Minibinder variants against ureidoglycolate hydrolase

An arginine in a loop of the target, ureidoglycolate hydrolase, lay at the centre of the site, where both helices of a 68-residue minibinder met it. Every complex described here was modelled, so the structures and binding outcomes are predictions rather than measurements.

Target sequence: MSDATRELEALDIDKENFAPFGQVISPTGDGKHFDETDAQLVLDKGIPRFYIMRLERRGMAFGRIVHHAKVTQCLGSTQGQPWYMAVAKSDVETPSEENMQAFRIPPGVYIKLHCGTWHAGPLFDTPDQLDFANLELSDTNEVDFNCFDFEEEYSIKA

Starting binder: PSWDPERGFLRSTREELRAALADLADIIPRLAAAIAAARGRGEKPSLWDLESYAFGVRRYRWFLRRLQ

Co-folded model of the target and the binder:
């Protein structure tokens, strides 16, 4: 069980430790000028779709990781619960325990994933259902769903 | 790295295995209900729900074998 399940320890997300995988989207003043510290979005390879994605709790384990090559997907909790994601850099051909990192993302913090960043999640252990703001393309899950199935499962340790 | 029998045995108690099974017994029916509800509306179930259900069932079977 736990020995057949590899564990990934979650880091508390910040701008520096997340930089290889994406960008952290934090509040700014309304008068802040656009610059490189804002999420740098790629949305021009399709029709942008922004919606509230309702997810049922599945626990903290995963057996599949995915990436989207054509969009910088953005995600955030619309509720006051922390959530988790395991990620790997876009240049990784075969995701594994050696190149994955798990993150804890607090409520009110949103993320942007670089094009091609491998990700498993959003995962959460409470409550039974969470809603996520999700920005992607209208056809991301149809034509840009690139997955890798692990032979063993992983679990994120909060 | 391959399965390590010594590490495997040393990490799971029967209580931990029962807790995992209890959690999955809660997760799996909710996913099944979400899938059924989508189909009842004439909709395609979400990929997340289908994958999460299949993954949950596989994990449930694995933990159950460990208790036996």

That arginine was the target's Arg58, and around it lay Ile27 from the binder's first helix and Trp48, Ser52 and Phe55 from its second. Salt bridges joined the binder to the target's Arg57, Arg64, Asp128 and Glu153. Each candidate was made from the baseline, the best design up to that point, and compared with it.

Candidate 1 changed phenylalanine 63 to serine, at a second-helix position with no steady target contact. The modelled interface was essentially unchanged, and the baseline stayed. Ser63 also made no steady contact, and although the binder's Phe55 drew away from the target's Arg58, that seemed to cost little.

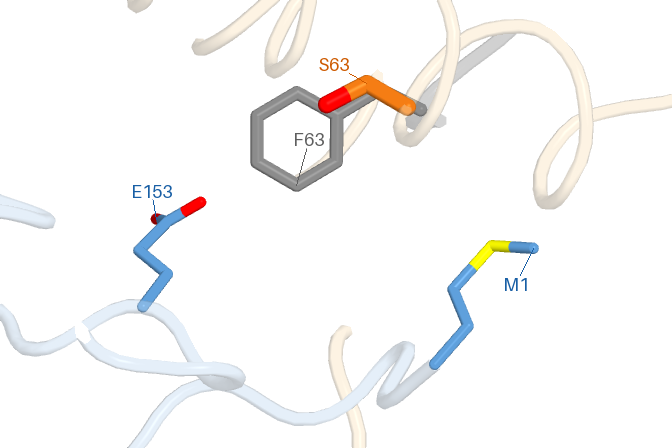
Phenylalanine 63 to serine, with the old side chain in gray, the new one in orange and the target's Met1 and Glu153 in blue. These views use one predicted model apiece and draw its polar contacts as dashes; the text follows the consensus of the predictions, so the two can differ.

Candidate 2 combined tryptophan 48 to histidine with arginine 66 to phenylalanine, both in the second helix. Trp48 had rested against the target's Leu55, Arg58, Gly121 and Leu123, while Arg66 had no lasting partner. The modelled interface deteriorated sharply, and neither mutation was kept. The binder could not be placed with confidence. The smaller, more polar histidine probably covered that largely nonpolar patch poorly, although the two mutations were not tested apart.

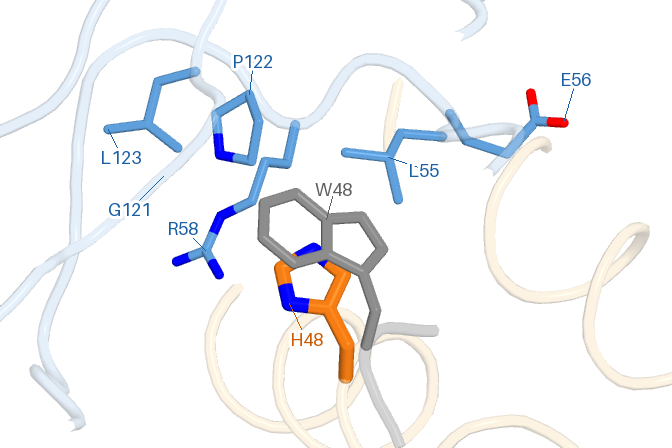
Tryptophan 48 to histidine, overlaid on the baseline pose beside the target's Leu55, Arg58, Gly121 and Leu123.

Candidate 3 changed isoleucine 27 to glutamate, where the first helix leaned on the target's Arg57 and Arg58. The result was a large deterioration of the modelled interface, so isoleucine stayed. No reliable pose emerged. An acid might seem suited to arginines, but their side chains also have hydrocarbon stems, which isoleucine probably matched better.

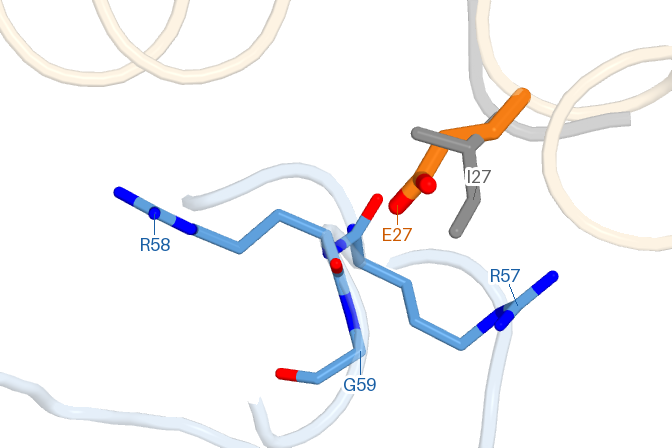
Isoleucine 27 to glutamate, overlaid on the baseline pose near the target's Arg57, Arg58 and Gly59.

Candidate 4 changed phenylalanine 55 to valine. From the second helix, the ring had spanned the target's Arg58, Ala61, Phe62, Gly63 and Glu153. The modelled interface deteriorated severely and the mutation was dropped. The binder's position became uncertain. Valine is hydrophobic too, but was probably too short to cover this surface, and it is less at home in a helix.

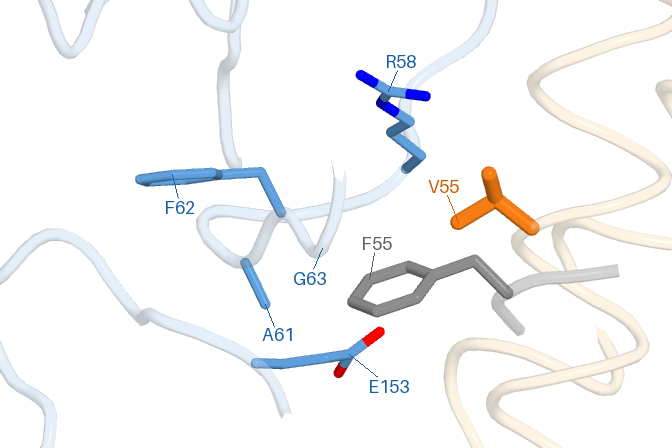
Phenylalanine 55 to valine, with the target's Arg58, Ala61, Phe62, Gly63 and Glu153.

Candidate 5 changed isoleucine 27 to glutamine, again at the contact with the target's Arg57 and Arg58. The baseline held, because the modelled interface deteriorated greatly. There was no dependable pose to inspect. Since glutamine is neutral, charge alone could not explain the glutamate result, and lost nonpolar packing was the likelier common cause.

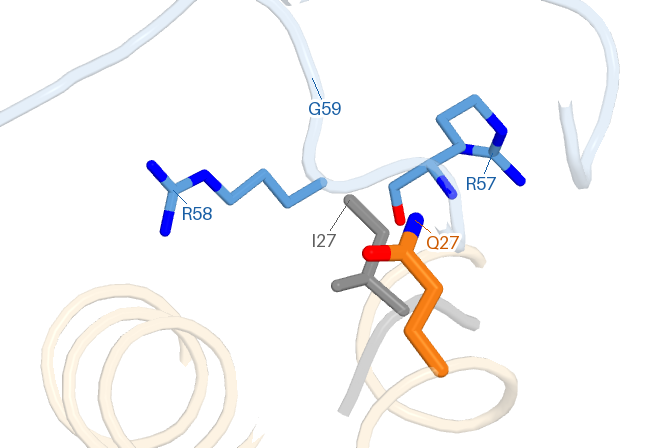
Isoleucine 27 to glutamine, next to the target's Arg57, Arg58 and Gly59.

Candidate 6 paired phenylalanine 55 to glutamine with phenylalanine 63 to tyrosine. Phe55 had covered the target loop around Ala61 and Phe62, whereas the binder's Phe63 had no steady contact. The modelled interface deteriorated markedly, and both were discarded. The complex had no trustworthy arrangement. Position 63 had already tolerated serine, so suspicion fell mainly on the loss of the ring at 55.

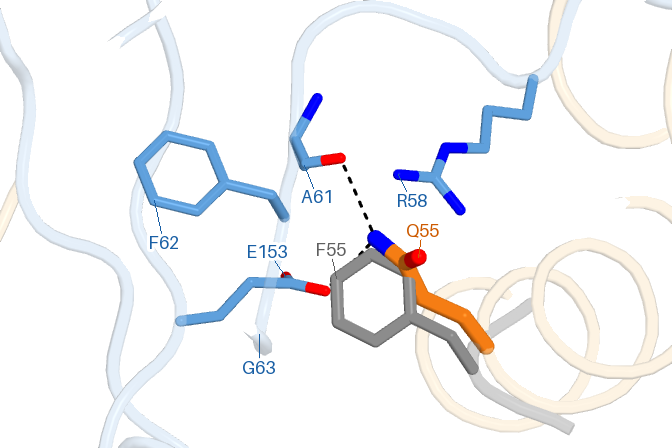
Phenylalanine 55 to glutamine, facing the target's Arg58, Ala61, Phe62, Gly63 and Glu153.

Candidate 7 carried proline 1 to glutamate, glycine 8 to arginine and phenylalanine 55 to tryptophan. In the binder's N-terminal loop, Pro1 had no steady partner and Gly8 only grazed the target's Asp3; Phe55 lay on the target loop as before. A steep deterioration of the modelled interface ruled out the set. The binder's placement was unresolved. Tryptophan may have been too bulky for the site, but the loop mutations could also have contributed.

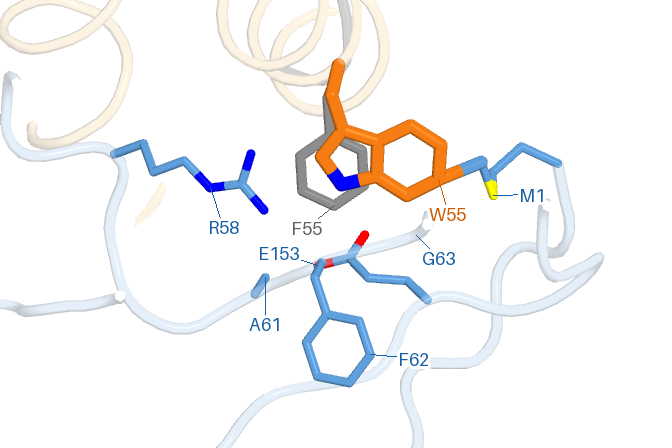
Phenylalanine 55 to tryptophan, among the target's Met1, Arg58, Ala61, Phe62, Gly63 and Glu153.

Candidate 8 joined serine 12 to glutamine with glutamate 51 to aspartate. Ser12, in the binder's loop, had no stable contact, while Glu51 in the second helix formed a salt bridge with the target's Arg64. The modelled interface improved, and this became the baseline. Gln12 found no steady partner, but Asp51 bridged to both Arg58 and Arg64 of the target. The shorter acid plausibly sat better between them, despite the nearby like charge of the target's Asp149 and the loss of packing between binder Phe55 and target Arg58. Neither mutation was tested alone.

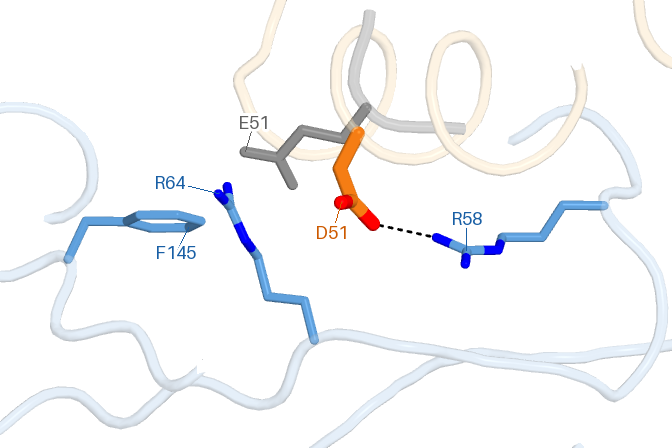
Glutamate 51 to aspartate, with the target's Arg58, Arg64 and Phe145.

Candidate 9 changed phenylalanine 9 to serine, where the binder's loop touched the target's Ala4. The modelled interface held about level, and the baseline was retained. Ser9 still touched Ala4, suggesting that a ring was unnecessary. The binder's Arg7 gained a salt bridge to the target's Asp3, and its Trp62 reached the target's Ser2, without evident benefit.

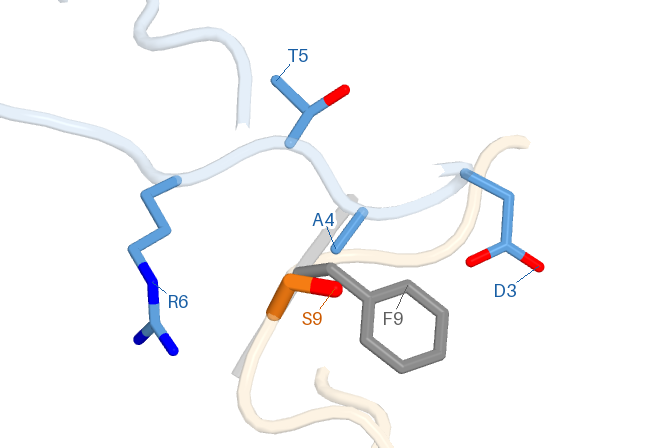
Phenylalanine 9 to serine, along the target's Asp3, Ala4, Thr5 and Arg6.

Candidate 10 brought together aspartate 23 to glutamate, aspartate 26 to glutamate and aspartate 51 to serine. The first-helix acids had both paired with the target's Arg57, and Asp51 with its Arg58 and Arg64. The modelled interface deteriorated heavily, so none was carried forward. No convincing pose remained. Removing the charge at 51 was a plausible cause, though the longer acids could not be cleared of a part in it.

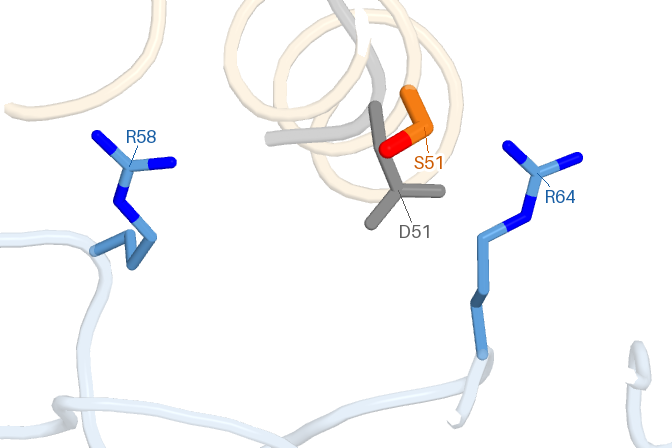
Aspartate 51 to serine, beside the target's Arg58 and Arg64.

Candidate 11 changed phenylalanine 9 to isoleucine, at the loop contact with the target's Ala4. This made no appreciable difference to the modelled interface, and phenylalanine stayed. Ile9 kept the contact, as serine had, so the position seemed fairly indifferent to size and polarity.

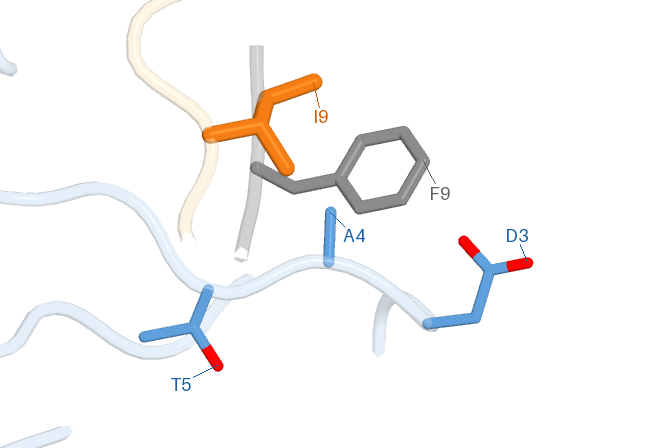
Phenylalanine 9 to isoleucine, near the target's Asp3, Ala4 and Thr5.

Candidate 12 combined serine 52 to aspartate with arginine 59 to tyrosine in the second helix. Ser52 had hydrogen-bonded to the target's Arg58; Arg59 had touched the target's Met1 and formed a salt bridge with its Glu153. The modelled interface deteriorated drastically, and the pair was set aside. New contacts could not be assigned reliably. Crowding at 52, the loss of the charge at 59, or both might have been responsible.

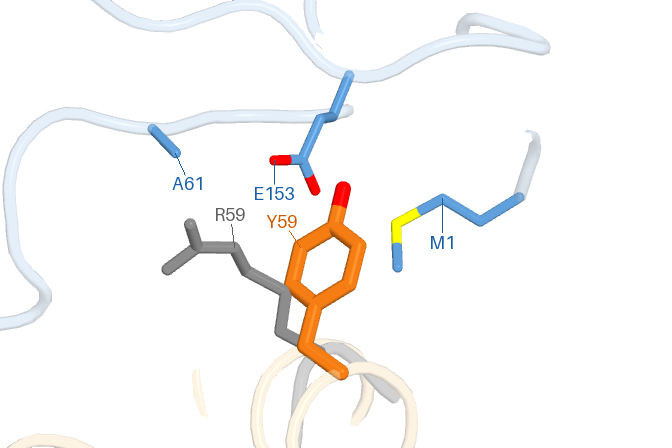
Arginine 59 to tyrosine, overlaid on the baseline pose with the target's Met1, Ala61 and Glu153.

Candidate 13 changed tryptophan 62 to arginine, late in the second helix, where the ring had lain against the target's Met1 and Asp3. An improvement in the modelled interface made this the new baseline. Arg62 stayed against Asp3, hydrogen-bonded to its backbone and formed a salt bridge with the target's Glu153. The binder's Arg66 also reached Asp3, while its Arg59 left Met1. A flexible, positive side chain apparently suited this acidic corner better than an aromatic one.

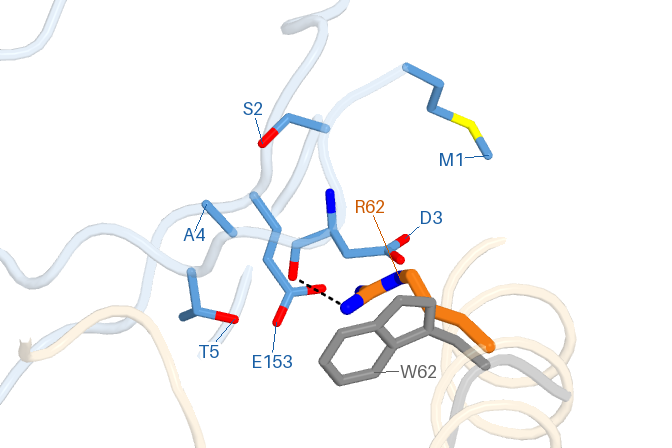
Tryptophan 62 to arginine, with the target's Met1 through Thr5 and Glu153.

Candidate 14 carried glutamine 12 to arginine, aspartate 26 to glutamate and the binder's own arginine 58 to glutamine. Gln12 had brushed the target's Thr5, Asp26 had paired with the target's Arg57 while close to its Asp128, and position 58, in the second helix, had no steady contact. The modelled interface improved, and all three entered the baseline. Arg12 hydrogen-bonded to Thr5 and bridged to the target's Glu153, Glu26 kept Arg57 without the like charge nearby, and Gln58 settled against the target's Met1. The binder's Phe55 also reached Met1, and its Leu10 gained packing and a backbone-to-backbone hydrogen bond with Thr5, though its Arg59 no longer pressed against Glu153. Better charge matching and a more firmly held loop may both have helped, but no single mutation could be credited.

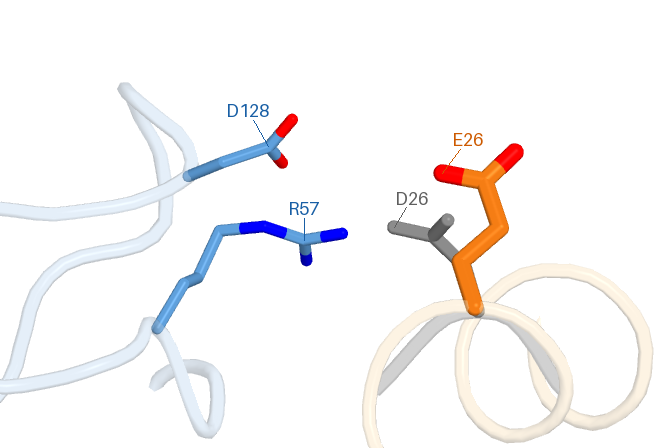
Aspartate 26 to glutamate, with the target's Arg57 and Asp128.

Candidate 15 paired arginine 7 to glutamine with isoleucine 27 to aspartate. Arg7, in the binder's loop, had only skimmed the target's Arg6, and Ile27 still lay on the target's Arg57 and Arg58. The modelled interface deteriorated, leaving the baseline in place. Gln7 had no steady contact. Asp27 lay against Arg57 and formed a salt bridge with it but lost Arg58, and among other shifts the binder's Asp23 gave up its own bridge to Arg57. Nonpolar packing seemed to have been lost for a mere exchange of salt bridges, in keeping with the other polar residues at 27, although Gln7 may have contributed.

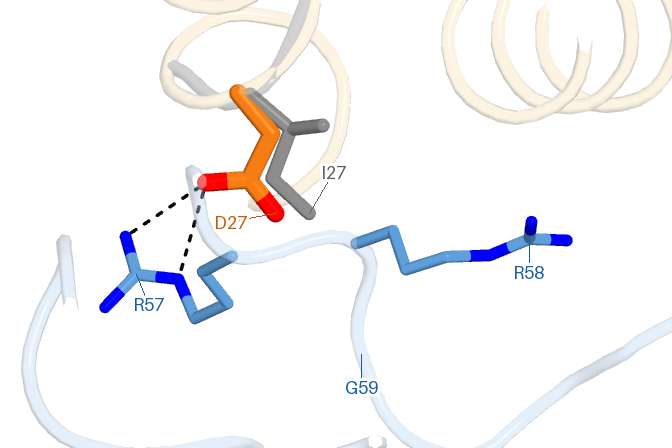
Isoleucine 27 to aspartate, beside the target's Arg57, Arg58 and Gly59.

Candidate 16 changed phenylalanine 55 to arginine. In this baseline the ring touched the target's Met1, Ala61, Phe62, Gly63 and Glu153. Deterioration of the modelled interface was severe, and phenylalanine was retained. Of those partners Arg55 kept only Gly63; it bridged to the target's Asp149 but sat near the positive charge of its Arg64. Elsewhere, binder Asp49 paired with target Arg58, while binder Arg12 lost its bridge to Glu153. The new salt bridges apparently could not replace the ring's broad packing.

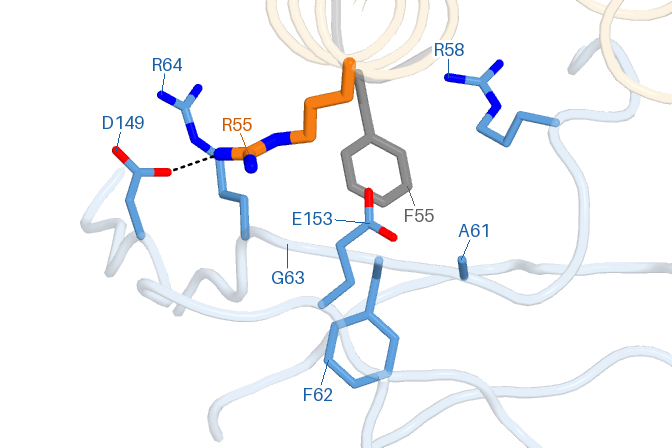
Phenylalanine 55 to arginine, with the target's Ala61, Phe62, Gly63, Arg64, Asp149 and Glu153.

Candidate 17 changed tryptophan 3 to tyrosine. This binder loop residue had touched the target's Ala4 at the start but had no steady contact in the baseline. The modelled interface was much the same, and the mutation was not adopted. Tyr3 did not engage the target either, which probably explained the indifference.

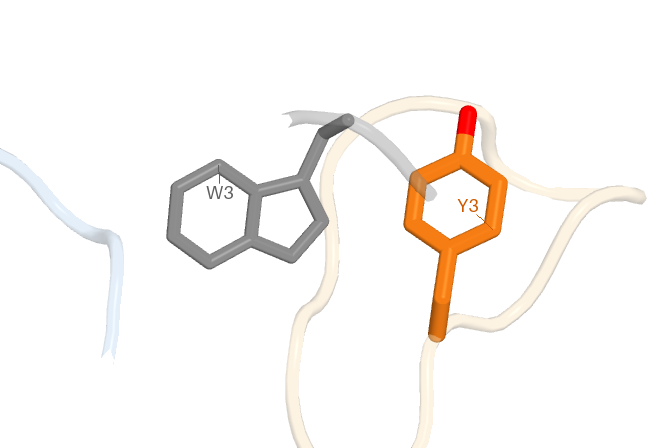
Tryptophan 3 to tyrosine, with the earlier binder overlaid on the new pose and no target residue near enough to draw.

The best design overall was candidate 14: PSWDPERGFLRRTREELRAALADLAEIIPRLAAAIAAARGRGEKPSLWDLDSYAFGVQRYRRFLRRLQ

It differed from the start by serine 12 to arginine, aspartate 26 to glutamate, glutamate 51 to aspartate, arginine 58 to glutamine and tryptophan 62 to arginine. Its modelled interface was greatly improved over the starting one and was predicted with confidence.

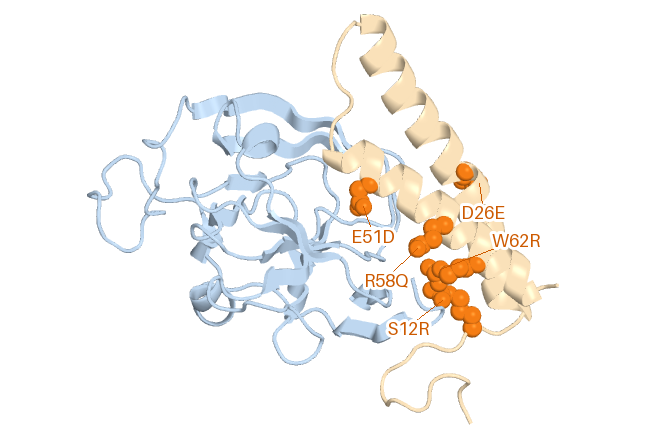
The whole final complex, with the target in pale blue, the binder in pale orange and the side chains that differ from the start as orange spheres.

The predictions favored a nonpolar core around the target's Arg58 and its loop: isoleucine at binder position 27, phenylalanine at 55 and, on less direct evidence, tryptophan at 48, with a small hydrogen-bonding serine at 52. Around that core they favored complementary charges, although only the arginine at 62 was tested singly. Binder acids at 23 and 26 faced the target's Arg57, a short acid at 51 met its Arg58 and Arg64, and binder arginines at 12, 59 and 62 surrounded its Glu153. The binder's Gly8 and Leu10 added backbone hydrogen bonds to the target's Glu7 and Thr5, while binder positions 3, 9 and 63 tolerated the substitutions tried there alone. The predictions disfavored polar residues at 27 and every replacement tried at 55, even those that made a new salt bridge, as well as the combinations that removed the binder's Trp48, its acid at 51, or its Ser52 and Arg59.